Interviewer: The target is a HicB family antitoxin of a type II toxin-antitoxin system, from an unclassified Limosilactobacillus: MTKVKYAALLEHKDGEYQLTFPDVLDASARGETKDDALENAKLALAITLNDMITHYESLPQARSLADLQRRYGGKEIINVEVDLDAY

The starting nanobody, numbered sequentially along its chain, is: QVQLQESGGGLVQAGGSLRVSCAASGRTRRIFAIAWFRQAPGKEREFLAAMTVIGKTIYGDSVRGRFTISRDYAKNSVDLQLDGLRPEDTAVYYCAAATFFSLRFSERNFDYWGQGTQVTVSS

Predicted starting complex, target first:
Amino acid sequence: MTKVKYAALLEHKDGEYQLTFPDVLDASARGETKDDALENAKLALAITLNDMITHYESLPQARSLADLQRRYGGKEIINVEVDLDAY
Amino acid sequence: QVQLQESGGGLVQAGGSLRVSCAASGRTRRIFAIAWFRQAPGKEREFLAAMTVIGKTIYGDSVRGRFTISRDYAKNSVDLQLDGLRPEDTAVYYCAAATFFSLRFSERNFDYWGQGTQVTVSS
């Protein structure tokens, strides 16, 4: 069981919700609702991180929620946790 | 920065077949799905088929059973096999990539597009 946690920025753009990961730049997701976007973001995160593992790359270091709130204040920030072994 | 290049279009007689290929380059780790669309003159772009990075395939209703999407690992491409071609299949065929993961496959969900390849089916 390999659980990892990264913060995501949630934005509402062009009639949809988008999640991006400041510390995992290739993992991005969208959905019609916040819940859909979050579920898609968990998959995007797992896919990207497992690809890094498969290519013998170190996983990015996750910054704390507090640090990201200082840097990206005014945006909604949520922690996203995934179990990499479930994918 | 993802680049997509289509190939394999051309002229074919009704009932014939073609295979169109989509090659991706650049930051391909960003790609969560590759799709094929087409656009005939005066019509909106039409979704044909998609393949996700995890290997799932989805087909548009009008082409199910006639067109087959597949990955060619030797060419590192996503191909669309066009069988049973009819004159109404004449269109520009576009490859597109989604870099935001989603389970929806409308035109707006695709961020990068190739220039298209012409398929012309004569009677």
């Amino acid at each position: 069981m390999t659980k990892v946690k990264y913060a995501a920025l949630l934005e509402h753009k062009d009639g949809e919700y988008q999640l991006t990961f400041p510390d995992v730049l290739d993992a991005s997701a969208r959905g019609e609702t916040k819940d859909d976007a979050l579920e898609n973001a968990k998959l995007a995160l797992a896919i990207t991180l497992n690809d890094m593992i498969t290519h013998y790359e170190s996983l990015p270091q996750a910054r704390s929620l507090a640090d990201l709130q200082r840097r990206y204040g005014g945006k909604e920030i949520i922690n996203v946790e995934v179990d990499l072994d479930a994918y | 920065q993802v680049q997509l290049q289509e190939s394999g279009g051309g002229l074919v007689q009704a009932g014939g077949s073609l295979r169109v290929s989509c090659a991706a380059s650049g930051r391909t780790r960003r790609i969560f799905a590759i799709a094929w669309f087409r656009q005939a003159p005066g019509k909106e772009r039409e979704f044909l088929a998609a393949m996700t990075v995890i290997g799932k395939t989805i087909y548009g209703d009008s082409v199910r059973g006639r067109f087959t999407i597949s990955r060619d690992y030797a060419k590192n491409s996503v191909d669309l096999q066009l069988d049973g071609l009819r004159p109404e299949d004449t269109a520009v065929y576009y490859c597109a990539a989604a870099t935001f993961f989603s389970l929806r496959f409308s035109e707006r969900n695709f961020d990068y597009w190739g220039q298209g390849t012409q398929v012309t089916v004569s009677s």

Designer: All structures and outcomes here are computed predictions, with no binding measurements behind them.

Interviewer: The first round puts serine in place of the binder's Arg30, in CDR1. What is the consequence for binding?

Designer: Enhanced predicted binding, so this becomes the working design. Both side chains rest against target Asp26. Binder Arg27 gains a hydrogen bond to the backbone of target Leu25, but CDR3 loses contacts, leaving the cause unclear.

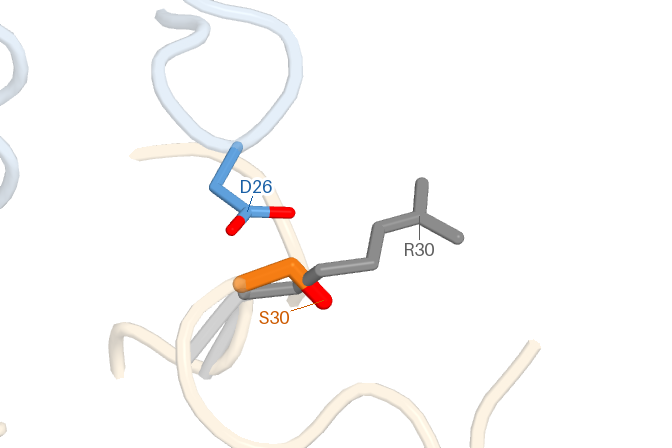
Serine (orange) in place of binder Arg30 (gray), beside target Asp26 (blue). In every panel, a dashed line is a polar contact in that particular model; a bond that most other predictions lack is treated as absent in the text.

Interviewer: With glutamate in place of Phe100 and methionine in place of Phe101, in CDR3, does the binder hold on differently?

Designer: Yes, it is predicted to hold far less well, with no reliable pose. The phenylalanines cover the target's Ser28 to Arg30 strand and helix residues Asn40 and Leu43. Putting a charge there may be costly, though either change could be responsible.

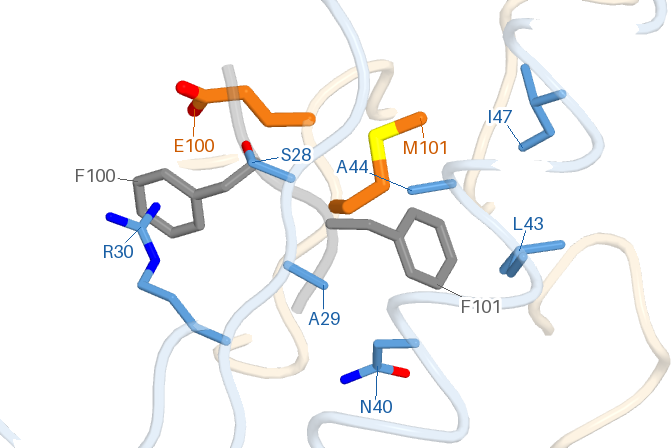
Glutamate and methionine in place of binder Phe100 and Phe101, near target Ser28, Arg30 and Leu43.

Interviewer: Would valine in place of Arg29 and tyrosine in place of Ser30, in CDR1, raise or lower binding?

Designer: Lower it sharply, by prediction, and no dependable pose emerges. Binder Arg29 forms salt bridges with target Asp51 and Glu57, which valine cannot do. Tyrosine may also crowd target Asp26, where the serine sits.

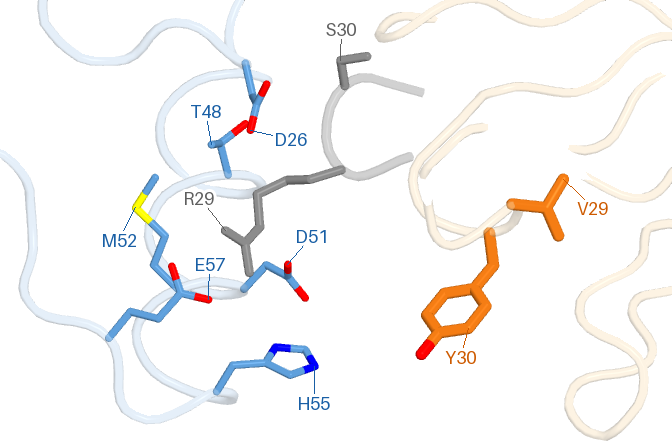
Valine and tyrosine in place of binder Arg29 and Ser30, overlaid on the earlier pose near target Asp26, Asp51 and Glu57.

Interviewer: How do leucines in place of CDR1's Phe32 and CDR2's Ile54 affect the bound state?

Designer: The modelled complex is greatly destabilised, its arrangement uncertain. Both original residues touch target Ile47, and the ring also meets target Ala27 and Ala44. Leucine is hydrophobic too, so shape probably matters.

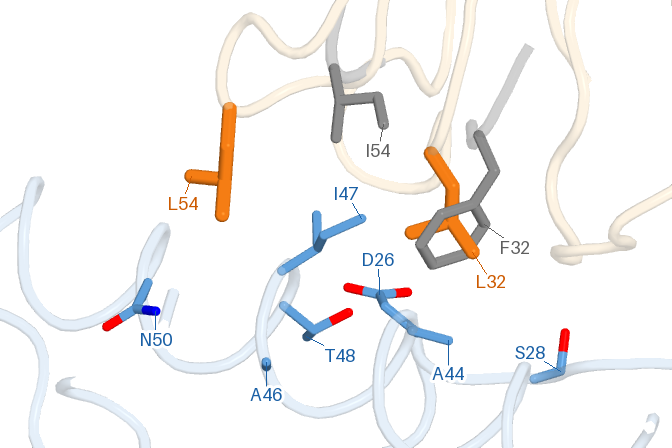
Leucines in place of binder Phe32 and Ile54, near target Ala44 and Ile47.

Interviewer: In CDR3, do tyrosine in place of Leu103 and histidine in place of Asn109 hurt or help?

Designer: They help predicted binding, and both are kept. Tyrosine settles against target Asn40, which leucine only grazes. Histidine hydrogen-bonds to target Glu16, whereas asparagine has no steady partner. Either ring may supply useful reach.

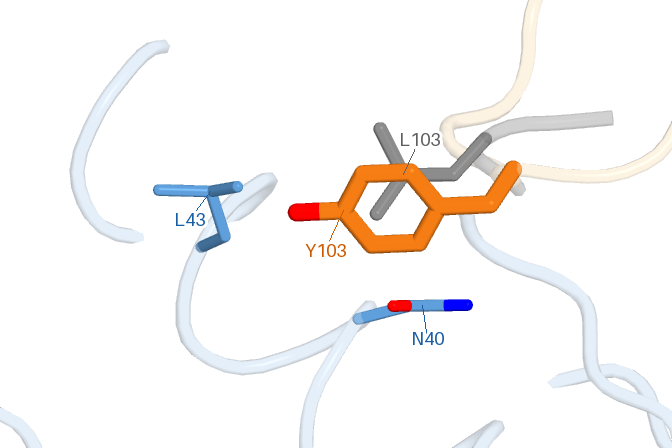
Tyrosine in place of binder Leu103, near target Asn40 and Leu43.

Interviewer: With valine in place of binder Arg27 and arginine in place of Phe101, is binding stronger or weaker?

Designer: Far weaker in the prediction, with no trustworthy placement. Valine cannot reproduce Arg27's salt bridge to target Asp26 or its hydrogen bond to the target's Leu25 backbone. The new arginine would also bring charge toward the target's hydrophobic Leu43.

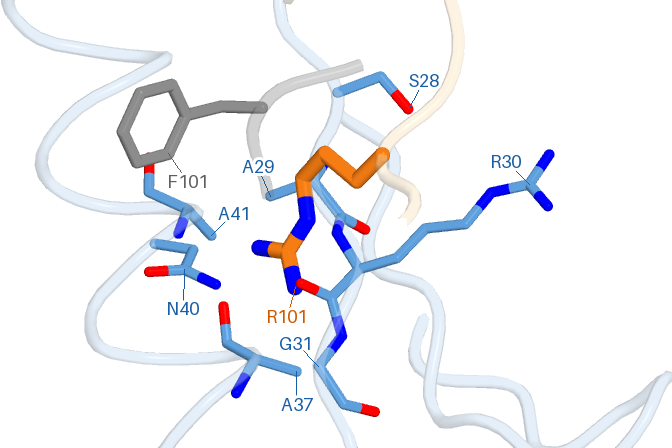
Arginine in place of binder Phe101, overlaid on the earlier pose near target Ser28, Arg30 and Asn40.

Interviewer: Sum up the effect of tryptophan in place of binder Arg29 and tyrosine in place of Phe101.

Designer: Greatly reduced predicted binding, without a settled pose. Tryptophan offers bulk but no charge for target Asp51 and Glu57, while tyrosine adds a hydroxyl to the ring beside target Asn40 and Leu43. Both may contribute.

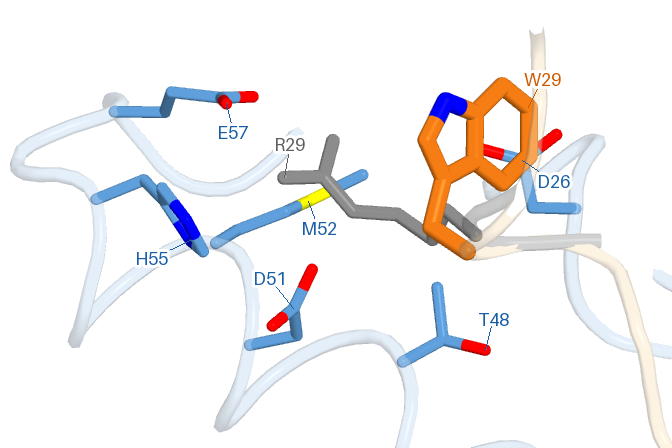
Tryptophan in place of binder Arg29, overlaid on the earlier pose near target Asp51 and Glu57.

Interviewer: Does alanine in place of Phe100, with lysine in place of Arg104, alter the binder's hold?

Designer: Yes, it is predicted to hold better, and both join the working design. Alanine still touches target Ser28, Ala29 and Arg30, so the ring seems dispensable. Lysine keeps the salt bridge to target Glu32, while its backbone and binder Ser102 gain hydrogen bonds to target Arg30. Binder Arg108 adds a salt bridge to target Asp14. Perhaps the slimmer loop seats better.

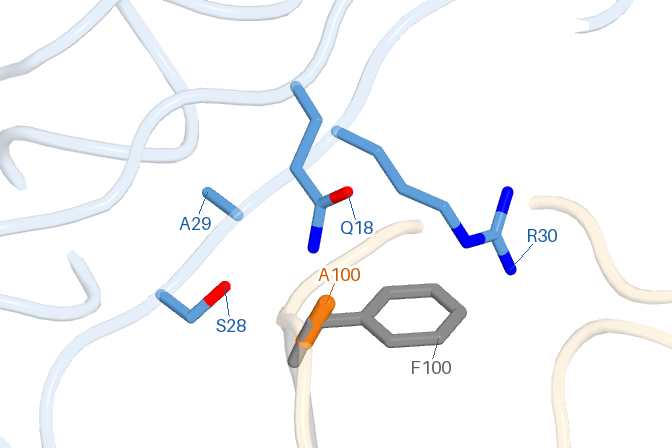
Alanine in place of binder Phe100, near target Gln18, Ser28, Ala29 and Arg30.

Interviewer: Would glycine in place of binder Ala100 and proline in place of Ser102 raise or lower binding?

Designer: Lower it greatly, the prediction says. Glycine only skims the strand that alanine rests on, and proline loses serine's hydrogen bond to target Arg30. Binder Lys104 also loses its bonds to target Arg30 and Glu32. Both changes affect backbone flexibility and may reshape the loop.

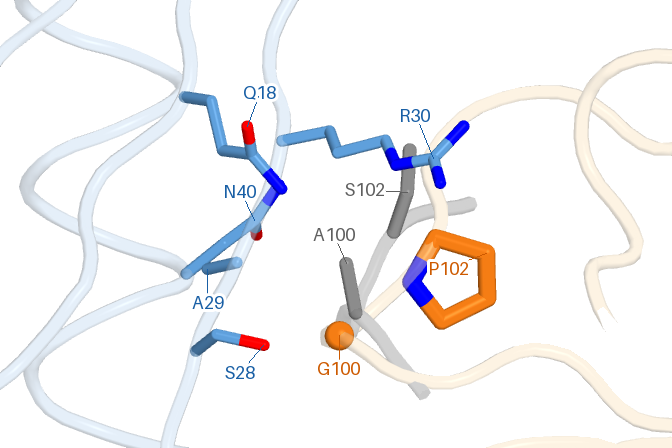
Glycine and proline in place of binder Ala100 and Ser102, near target Ser28, Arg30 and Asn40.

Interviewer: What happens to the bound state with lysine in place of binder Ala100 and tyrosine in place of Phe101?

Designer: It is destabilised in the model. The strand contacts survive, lysine reaches target Gln18, and tyrosine adds target Ala29. Binder Arg108 loses its salt bridge to target Asp14, but otherwise the contacts explain little.

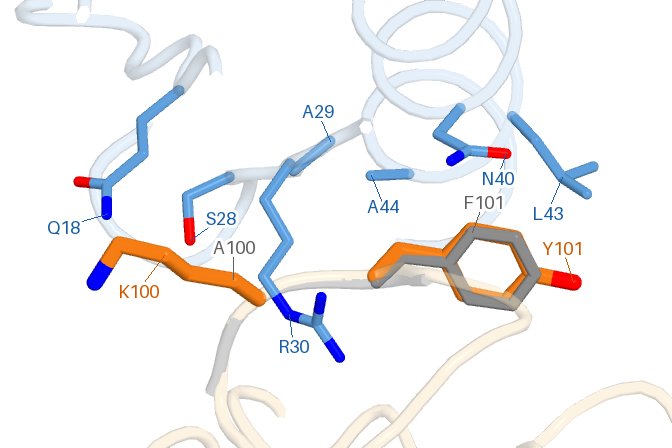
Lysine and tyrosine in place of binder Ala100 and Phe101, near target Gln18, Ala29 and Asn40.

Interviewer: Does lysine in place of binder Arg29, with tryptophan in place of Tyr103, hurt or help?

Designer: It hurts predicted binding badly. Lysine still pairs with target Glu57 but loses arginine's contacts with target Asp26, Thr48, Asp51 and Met52. Tryptophan trades packing against target Asn40 for a hydrogen bond. Charge alone may be insufficient at position 29, though the paired change prevents certainty.

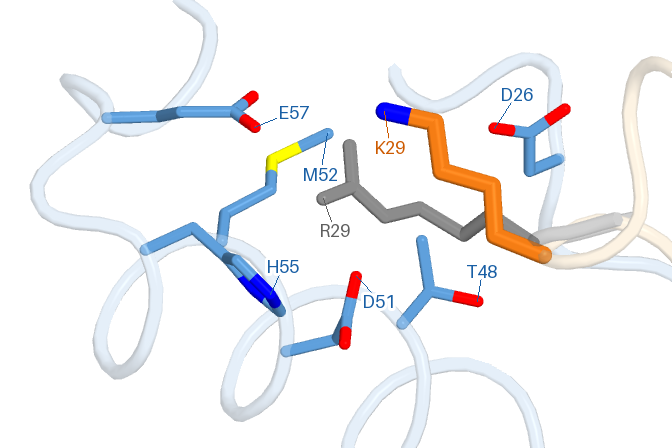
Lysine in place of binder Arg29, near target Asp26, Asp51, Met52 and Glu57.

Interviewer: Arginine returns in place of binder Ser30. Stronger or weaker?

Designer: Neither; predicted binding is about equal, and serine stays. Contact with target Asp26 persists, while binder Ser102 loses its hydrogen bond to target Arg30. Serine's earlier advantage may depend on the surrounding sequence.

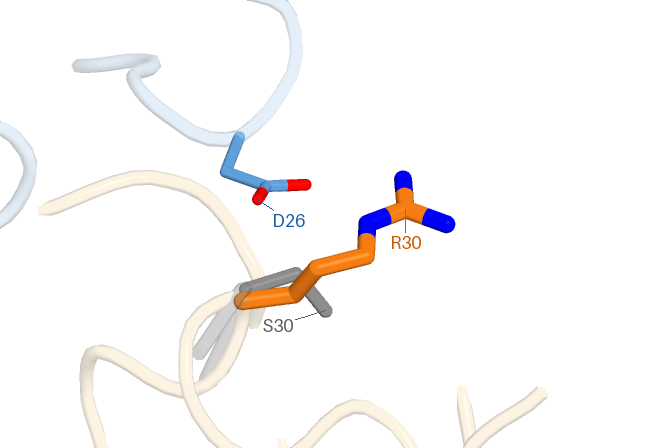
Arginine in place of binder Ser30, beside target Asp26.

Interviewer: What follows from threonine in place of binder Phe101 and phenylalanine in place of Tyr103?

Designer: Essentially unaltered predicted binding, so neither is adopted. Threonine retains the backbone hydrogen bonds to target Ser28 and Arg30 and still touches the helix. Residue 103 shifts from target Asn40 to Leu43. In this pairing, position 101 apparently needs no ring.

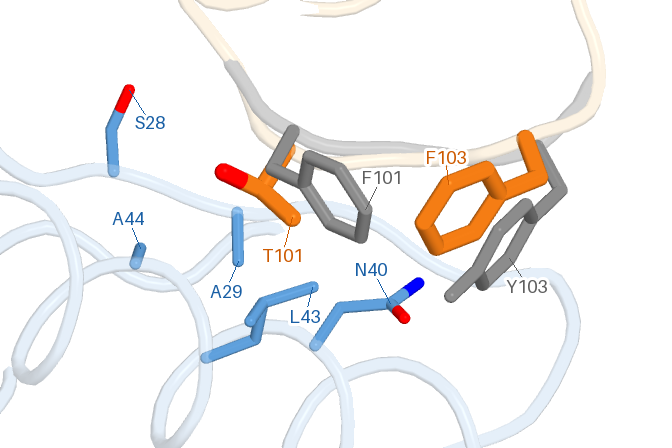
Threonine and phenylalanine in place of binder Phe101 and Tyr103, near target Asn40, Leu43 and Ala44.

Interviewer: With isoleucine in place of Ser102, does the binder hold on any differently?

Designer: Yes, its modelled hold weakens. Isoleucine touches target Arg30 but lacks serine's hydrogen bond, and binder Lys104 loses its bonds to target Arg30 and Glu32. The larger, branched side chain probably disturbs its neighbours.

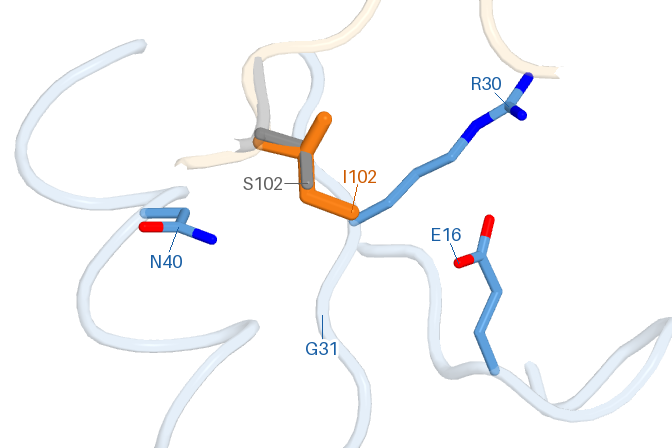
Isoleucine in place of binder Ser102, near target Glu16, Arg30 and Asn40.

Interviewer: Would glutamine in place of CDR3's Thr99 raise or lower binding?

Designer: Neither; binding is expected to stay about level, and threonine remains. Both merely brush target Asp26 and Ser28. Binder Ser102 and Arg108 lose a hydrogen bond and a salt bridge respectively, suggesting those bonds are not essential.

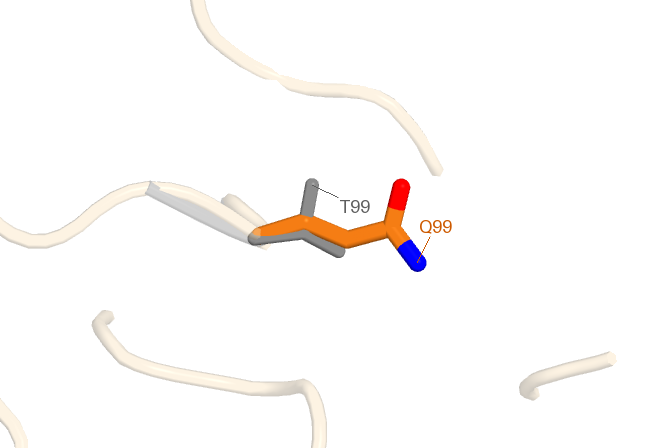
Glutamine in place of binder Thr99, with no target residue near enough to draw.

Interviewer: How does the bound state respond to phenylalanine in place of binder Ala100 and aspartate in place of His109?

Designer: It is predicted to be destabilised. Histidine hydrogen-bonds to target Glu16 and Arg30; aspartate pairs with that arginine but brings like charge near the glutamate. Repulsion may contribute, as may the restored ring's bulk, despite its added contacts with target Gln18 and Thr20.

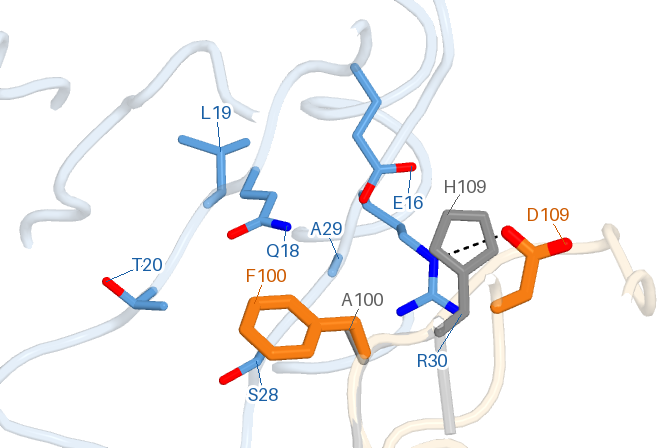
Phenylalanine and aspartate in place of binder Ala100 and His109, near target Glu16, Gln18 and Arg30.

Interviewer: Which design comes out best overall?

Designer: The working design from round eight, carrying Ser30, Ala100, Tyr103, Lys104 and His109. It is predicted to bind far better than the start, with a confidently modelled interface: QVQLQESGGGLVQAGGSLRVSCAASGRTRSIFAIAWFRQAPGKEREFLAAMTVIGKTIYGDSVRGRFTISRDYAKNSVDLQLDGLRPEDTAVYYCAAATAFSYKFSERHFDYWGQGTQVTVSS

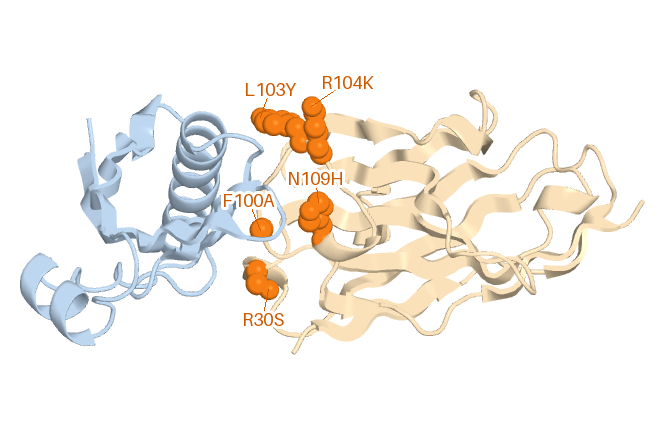
The final complex, with the target pale blue, the binder pale orange and the changed side chains as orange spheres.

Interviewer: What does this target want from a binder?

Designer: In CDR1, the predictions favor arginines at 27 and 29, facing target Asp26, Asp51 and Glu57. They also favor keeping the binder's hydrophobic Phe32 and Ile54 against the target helix.

In CDR3, they favor a small alanine at 100 and a residue at 101 that pairs its backbone with the target strand while touching the helix. Beyond these come a compact, polar serine at 102, tyrosine at 103 against target Asn40, positive charges at 104 and 108 for nearby target acids, and histidine at 109 for target Glu16 and Arg30.

They disfavor isoleucine at binder position 102. They also argue against replacing Arg29, placing charge at 100 or 101, combining glycine at 100 with proline at 102, or putting an acid at 109, though those lessons rest on paired changes.